The target was a histidine kinase/HSP90-like ATPase domain-containing protein from Actinomycetota, possibly a single domain of it: MFPENSFRGKSTYSDNKQETPDSERGKVLDDKEDLIRLRLPADPFSQQVIRLAVYMIGSRMEFNLAQLEDLRIAVDEASSFTLSHTPGDGKIQVEIGPGEEYLEIILISIPSTDCQGHLAMPASLSRLIMESVVDAVDIKNEEDLCRISLRKKSPFQEVSTI

The starting binder was an antibody Fv: VH: EVQLEESGGGLVTPGGSLRLSCAASGYTSSTKLMSWVRQTPEKRLEWVAFIIEEGNEKSYPDTVKGRFTISRDDAKNTLYLQMSSLQSEDTAMYYCTRSDKLIREYWGRGTTLTVSS VL: QAVVTQESALTTSPGETVTLTCRSSTGAVTYSNLVNWVQEKPDHLFTGLIGASSKRSAGVPVRFSGSLIGGKAALTITGAQTEDEAIYFCALLIGTLLVFGGGTKLTVL

Co-folded model of the target and the binder:
């Protein structure tokens, strides 16, 4: 329920009605000021733009090469799914939120009347691939919202567990 | 601590059928990836099936596709491998595995299948 | 059909650093292959060490590290110990299939 090309002042949070501001983004940590929002055509070329943006922001956050490749793998899987659920005249919205604990990446299909479209349901293997390279994957399937959220621990939170 | 125990192996003639079972204990949450891996007499490891908890997605290599079926019973925390049209090349030690991600964390002790006339 | 190739055998000594490699007939090994490393000890005792190219499984000593070097997957044991004597297999995700290498027998003298 987002009237503009930007989430500034409008919510994905829950995606409510009424010209609502962006007040409830869940647990994206105060990254409204640092939030980068892209709205792209439903075109395979948009996947390249998303990949580069995430890689650039991850590099600025000082992710190492292996972590940047992890992000690329997850984003490629997530964007492929989002594209397959976006009508040809629709858009993909991507929100990239660097935070103290996590980098969060959210992909949203606009508009989508059925995110659970069984013709292009993400393979369970695709979800496992994303989960193997990032710390959390959340896929929300609501009546008029198709959304994937990816979270990767920021480099300052990546400590050897052994 | 997760422990996996395979059973059901034995001696079968070519063309025969057999079902392997793998009981898990010590694991209370759902396992996202469960698989069967075999080690041949030549000591090579070959992946033969996996099943993903969500979506019940199954995958097989061409060497067993159509002959082997992986399945699970969540209530019994048990994984199965139904094998049919067995061939001498299927002779191996069969292991079940479980992991939360595409990382193989837990392996059973194996059960032996011998296909011989 | 993809073939994954490993050294058949390597010998090292306690305290030394040894690197095992794993290559694919389909081309350079990349992070998308989500490389796994598995250890086999006597009596068919298998333990997962590394997944997603570099991520240690819980409880795996820090002396084990996974990486990609020169188009190959590498398992490096920094400061090898006698209990590391084992057979080590790599596995690559290629398409929807998990393809194992032939295994490397590591001897620690």
């Amino acid at each position: 329920m987002f009237p503009e090309n930007s989430f500034r002042g409008k919510s994905t949070y829950s995606d409510n009605k009424q010209e609502t501001p962006d007040s409830e983004r869940g647990k994206v940590l105060d990254d409204k000021e640092d939030l980068i929002r892209l709205r792209l055509p439903a075109d395979p070329f948009s996947q390249q733009v998303i990949r580069l943006a995430v890689y650039m922001i991850g590099s600025r956050m000082e992710f190492n090469l292996a972590q940047l490749e992890d992000l690329r793998i997850a984003v490629d899987e997530a964007s492929s799914f989002t594209l397959s659920h976006t009508p040809g005249d629709g858009k993909i919205q991507v929100e990239i939120g660097p935070g103290e604990e996590y980098l969060e990446i959210i992909l949203i299909s606009i508009p989508s009347t059925d995110c659970q479209g069984h013709l292009a349901m993400p393979a369970s293997l695709s979800r496992l691939i994303m989960e193997s390279v990032v710390d959390a994957v959340d896929i929300k399937n609501e009546e008029d919202l198709c959304r994937i959220s990816l979270r990767k621990k920021s480099p300052f939170q990546e400590v050897s567990t052994i | 601590e997760v422990q996996l125990e395979e059973s059901g192996g034995g001696l079968v003639t070519p063309g025969g059928s057999l079902r392997l079972s793998c009981a898990a204990s010590g694991y209370t949450s759902s396992t996202k990836l469960m698989s069967w891996v075999r080690q041949t007499p030549e000591k090579r490891l070959e992946w033969v099936a996996f099943i993903i908890e969500e979506g019940n997605e199954k995958s097989y290599p061409d060497t067993v596709k159509g002959r082997f079926t992986i399945s699970r019973d969540d209530a019994k925390n048990t994984l199965y491998l139904q094998m049919s049209s067995l061939q001498s090349e299927d002779t191996a030690m069969y292991y079940c595995t479980r992991s939360d991600k595409l990382i193989r964390e837990y392996w059973g002790r194996g059960t032996t299948l011998t296909v011989s006339s | 059909q993809a073939v994954v190739t490993q050294e058949s055998a390597l010998t090292t000594s306690p305290g030394e650093t040894v690197t095992l490699t794993c290559r694919s007939s389909t081309g350079a090994v990349t992070y998308s292959n989500l490389v796994n490393w598995v250890q086999e000890k006597p009596d068919h005792l298998f333990t997962g060490l590394i997944g997603a190219s570099s991520k240690r499984s819980a409880g795996v000593p820090v002396r084990f590290s996974g990486s990609l070097i020169g188009g190959k997957a590498a398992l490096t044991i920094t400061g090898a110990q006698t209990e590391d004597e084992a057979i080590y297999f790599c596995a690559l995700l290629i398409g929807t299939l998990l393809v194992f290498g032939g295994g490397t027998k590591l001897t620690v003298l």

Heavy- and light-chain residues are prefixed H: and L:, target residues have no prefix, and numbering is sequential along each chain. The site was mainly helical. The heavy chain and CDR-L3 covered the stretch from S124 to S132, including hydrophobic L125, L128 and I129, while CDR-L1 and CDR-L2 reached A66, E69, D70 and I73. All structures and binding outcomes here came from computational prediction, not measurement. Each mutant was built on and compared with the reference, the best design up to that point.

The first mutant was H:I52K + H:G55T + L:Y31H. H:I52 had rested on S124, L125 and L128, L:Y31 on A66, E69 and I73, and H:G55 had no steady contact. It ranked far worse, with no reliable binding pose. A charge among the target's leucines may have been costly, though no swap was isolated.

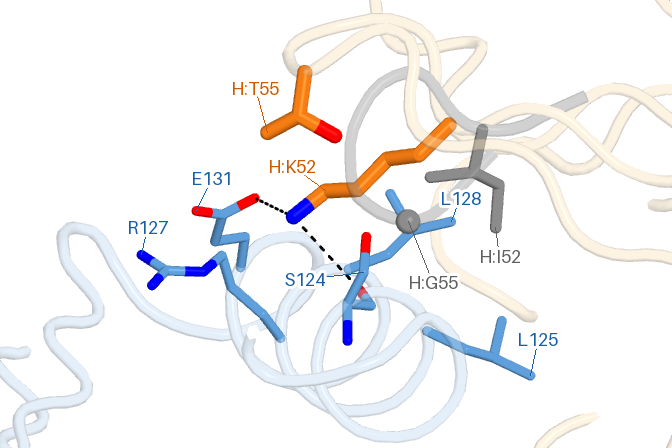
H:I52K and H:G55T near S124, L125, R127, L128 and E131, with old side chains gray, new ones orange and target residues blue. Here and below, any dashes link polar atoms that lie close in one sampled model; some don't hold up in repeat predictions, and the text doesn't count them.

H:I52L + H:L102K + L:R56Y changed the same CDR-H2 isoleucine, a noncontacting CDR-L2 arginine, and H:L102, which lay against L128, I129 and S132 and hydrogen-bonded to S132 through its backbone. The ranking was about unchanged, and the reference stayed. In a shifted pose, H:K102 only grazed S132, while H:L52 met M121, S124 and L125. New H:F50 packing on M121 and L125 may have offset the losses.

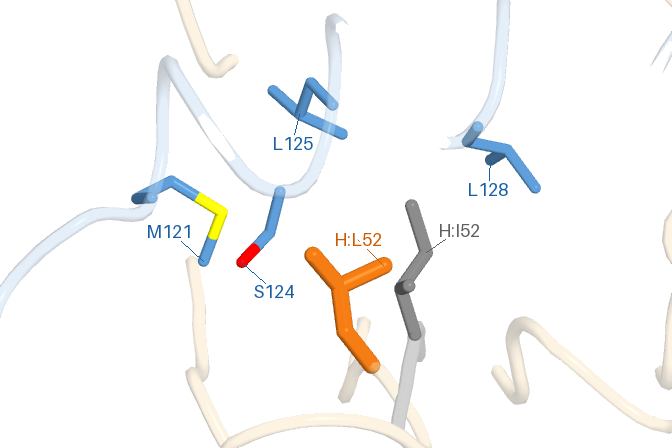
H:I52L with M121, S124, L125 and L128.

In H:I52P + H:K101D + L:G95F, the isoleucine was replaced along with H:K101, which lay against E131 and S132, and L:G95, which brushed L125. This was a far poorer predicted binder and could not be placed confidently. Proline may have distorted CDR-H2, or aspartate may have repelled E131.

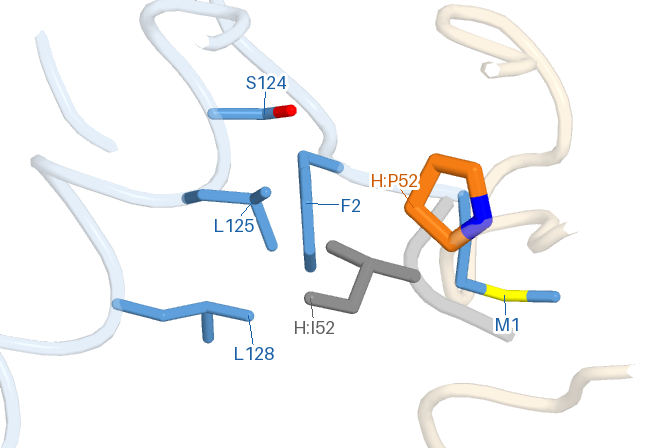
H:I52P with M1, F2, S124, L125 and L128.

H:E54A + H:L102I + L:S57V replaced the salt-bridge partner of R127, the CDR-H3 leucine over I129, and a serine without steady contact. The mutant ranked worse, and its pose was uncertain. Losing the bridge and branching the side chain closer to the backbone at H:102 were both plausible causes.

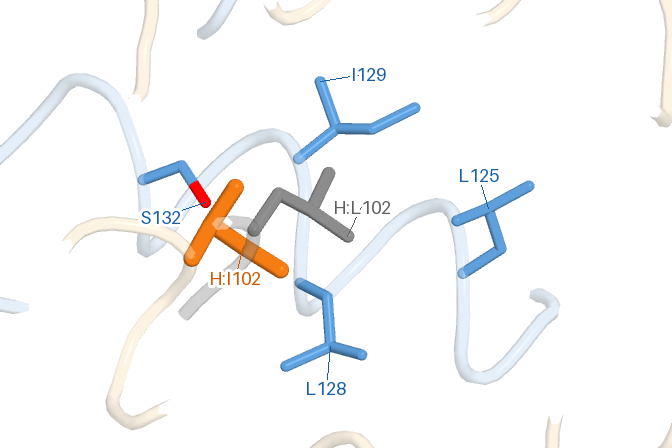
H:L102I laid onto the reference pose, with L125, L128, I129 and S132.

The single swap L:L34F altered a CDR-L1 leucine that touched only I129. It ranked better and became the reference. The phenylalanine reached I73, I129, S132 and V133, suggesting that the larger ring filled hydrophobic space between the two helical stretches.

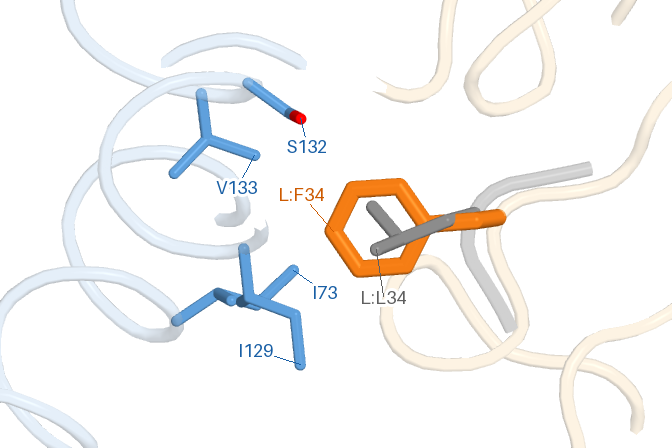
L:L34F with I73, I129, S132 and V133.

H:K101E + L:S32E + L:F34I replaced that ring, the lysine now hydrogen-bonded to the E131 backbone, and a serine hydrogen-bonded to R72. The result was a far poorer predicted binder with no dependable pose. The swaps shrank a packing residue and added negative charge near acidic patches, and either could have hurt.

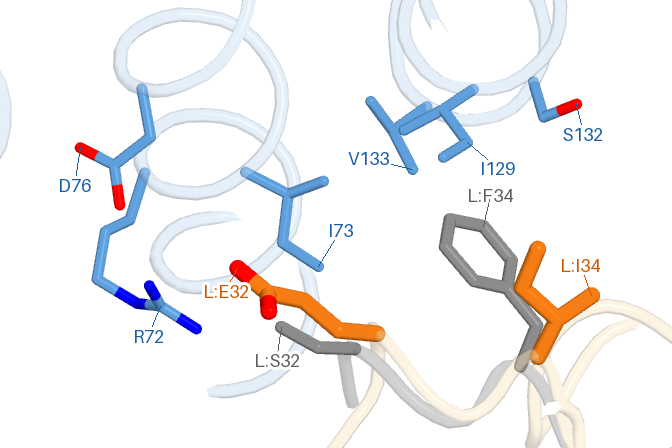
L:F34I and L:S32E laid onto the reference pose, with R72, I73, D76, I129, S132 and V133.

L:S54D changed a CDR-L2 serine with no steady contact. It ranked level with the reference and was not kept. The aspartate merely skimmed A66, probably too peripheral a contact to matter.

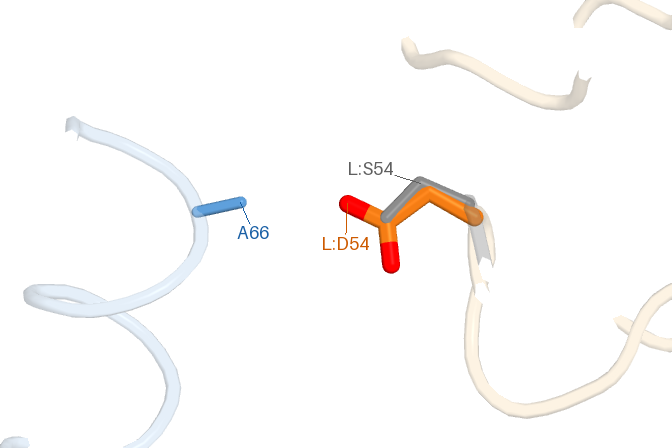
L:S54D with A66.

The mutant H:L33Y + H:I103T + L:Y31F altered residues that had, respectively, packed against L128, grazed S132, and covered A66 and E69. It ranked far worse and yielded no trustworthy pose. Tyrosine may have crowded L128, but the other swaps could also have contributed.

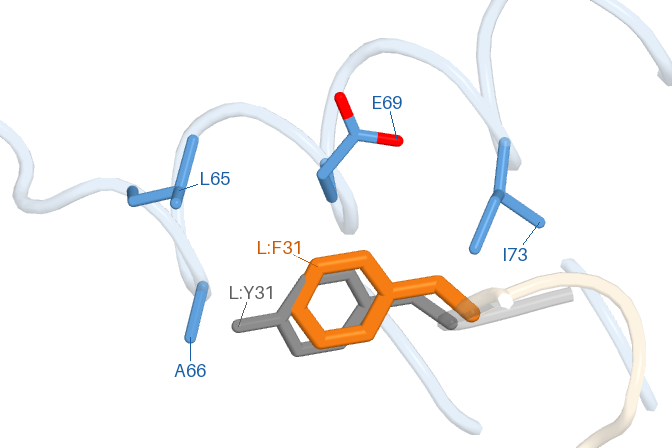
L:Y31F laid onto the reference pose, with L65, A66, E69 and I73.

H:L102R replaced only the leucine spanning L128, I129 and S132. This made a poorer predicted binder. The arginine found no steady partner, the pose moved, and H:K101 lost its hold on E131. Gains elsewhere, including a hydrogen bond from L:S32 to E77, apparently did not make up for the lost packing. The earlier lysine had also largely left this patch, but in a mutant with other, possibly compensating, swaps.

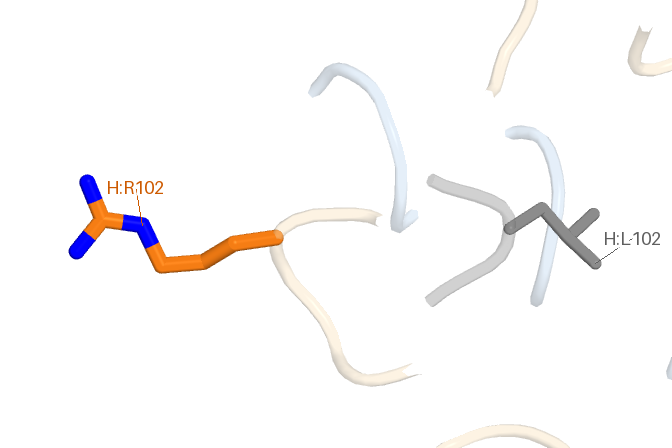
H:L102R with the reference binder laid onto the new pose and no target residue close enough to draw.

H:L102Y + L:S32G + L:T96I changed that leucine again, with the serine bonded to R72 and the threonine resting on L125. The combination ranked far worse, and its placement was unresolved. Tyrosine may have been too bulky, or glycine may have loosened CDR-L1.

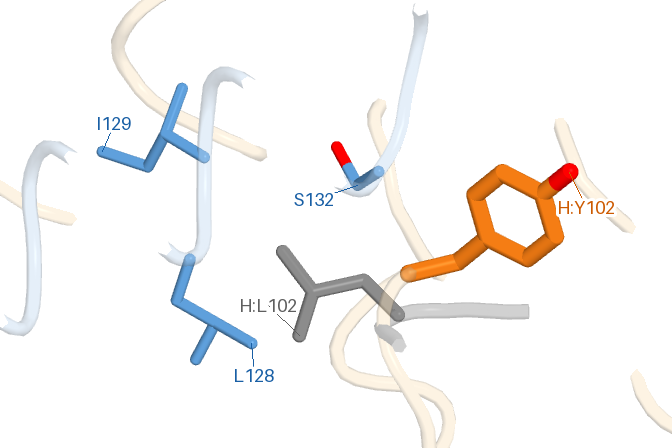
H:L102Y with L128, I129 and S132.

H:L33I exchanged the CDR-H1 leucine against L128 for its isomer. The mutant was a far poorer predicted binder, lacking a credible pose. Since size and hydrophobicity were preserved, the position probably depended on side-chain shape.

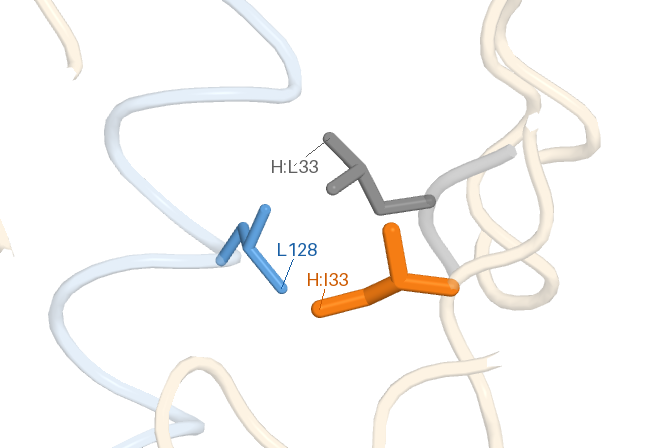
H:L33I with L128.

H:E105P + L:Y31R + L:S53T replaced the tyrosine on A66 and E69 and two residues without steady contacts. It ranked better, and all three swaps entered the reference. L:R31 kept the tyrosine's contacts and formed a salt bridge with D70, which L:K55 gave up. L:S32 now touched I73 in place of L:F34. The other new residues stayed off the target, so arginine's fit to the acidic patch was the likeliest explanation, though it was not isolated here.

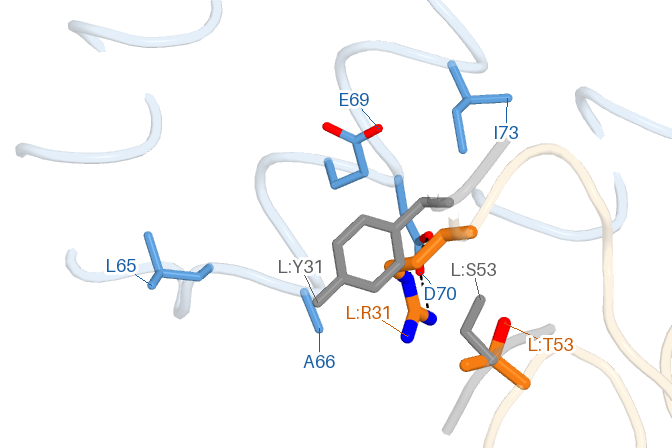
L:Y31R and L:S53T with L65, A66, E69, D70 and I73.

H:S30D + L:S32R + L:S54D changed three serines, of which only L:S32 made steady contact, with I73. This mutant was a better predicted binder and took over as the reference. L:R32 stayed against I73 and added a salt bridge to E77, while neither aspartate engaged the target. The bridge probably helped, particularly as L:S54D alone had been neutral, although an indirect effect of H:S30D remained possible.

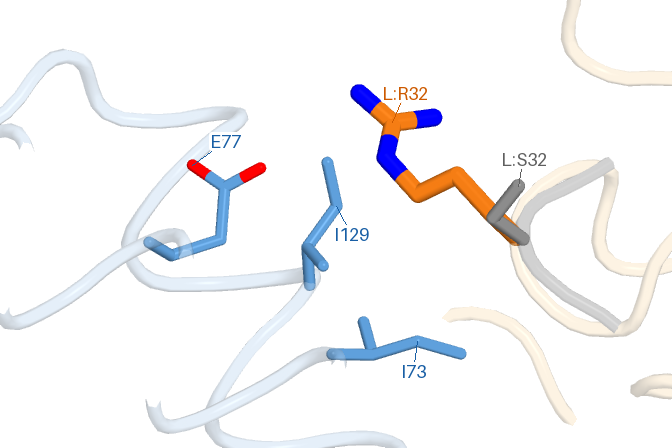
L:S32R with I73, E77 and I129.

L:R31M replaced the arginine that lay along A66, E69 and D70, hydrogen-bonded to the A66 backbone and paired with D70. It ranked far worse. Methionine retained only the E69 contact, and H:I103 lost its packing against S132. A long side chain alone was apparently insufficient without arginine's charge and hydrogen bonding.

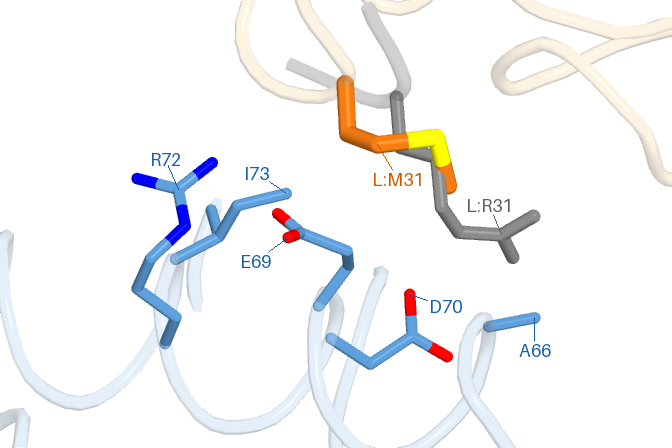
L:R31M with A66, E69, D70, R72 and I73.

H:L33F + H:K101Q + L:R32D altered the leucine on L128, the lysine on E131 and S132, and the arginine on I73 and E77. A far poorer predicted binder resulted. H:F33 still touched L128, H:Q101 kept only S132, and L:D32 stayed on I73 but paired with R72 instead of E77. H:E57 lost its hydrogen bond to the S124 backbone. New salt bridges from H:K32 to E131 and L:K55 to D70 did not rescue the mutant, and the loss could not be assigned to one swap.

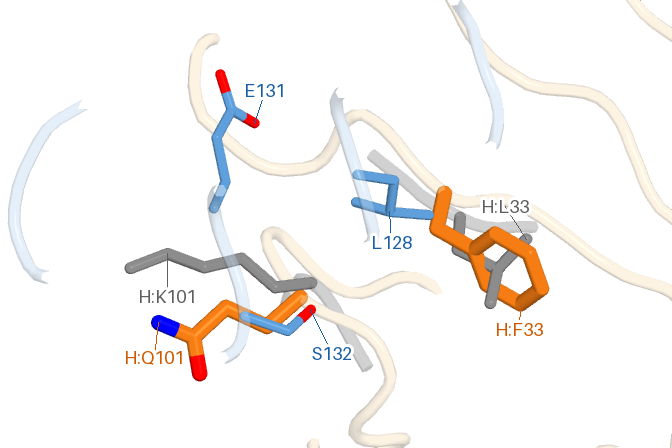
H:K101Q and H:L33F with L128, E131 and S132.

The best design carried H:S30D + H:E105P + L:Y31R + L:S32R + L:L34F + L:S53T + L:S54D. It ranked far better than the start and had a confidently predicted interface: VH: EVQLEESGGGLVTPGGSLRLSCAASGYTSDTKLMSWVRQTPEKRLEWVAFIIEEGNEKSYPDTVKGRFTISRDDAKNTLYLQMSSLQSEDTAMYYCTRSDKLIRPYWGRGTTLTVSS VL: QAVVTQESALTTSPGETVTLTCRSSTGAVTRRNFVNWVQEKPDHLFTGLIGATDKRSAGVPVRFSGSLIGGKAALTITGAQTEDEAIYFCALLIGTLLVFGGGTKLTVL

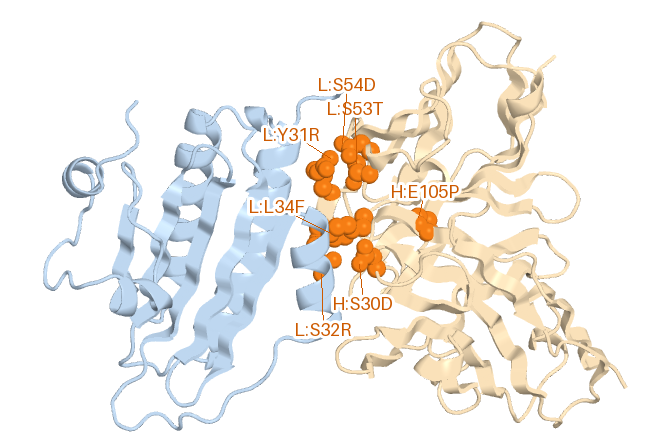
The whole final complex, with the target pale blue, the binder pale orange and side chains that differ from the start as orange spheres.

Against this target, the predictions favored a closely fitted hydrophobic center bordered by complementary charges. The center called for leucine at H:33 against L128, leucine at H:102 against I129, and phenylalanine at L:34 against I129, S132 and V133, supported by an aliphatic residue at H:52 and by L:L93 and L:T96. The acidic helix favored arginine at L:31 for D70 and, on less direct evidence, at L:32 for E77. H:E54 paired with R127, H:E57 bonded to the backbone of S124 and L125, and H:K101 lay against E131, though none was tested alone. The clearest things to avoid were isoleucine at H:33, arginine at H:102 and loss of the L:31 arginine. Aromatics at H:33 and acidic residues at H:101 or L:32 were also disfavored, but were seen only alongside other swaps.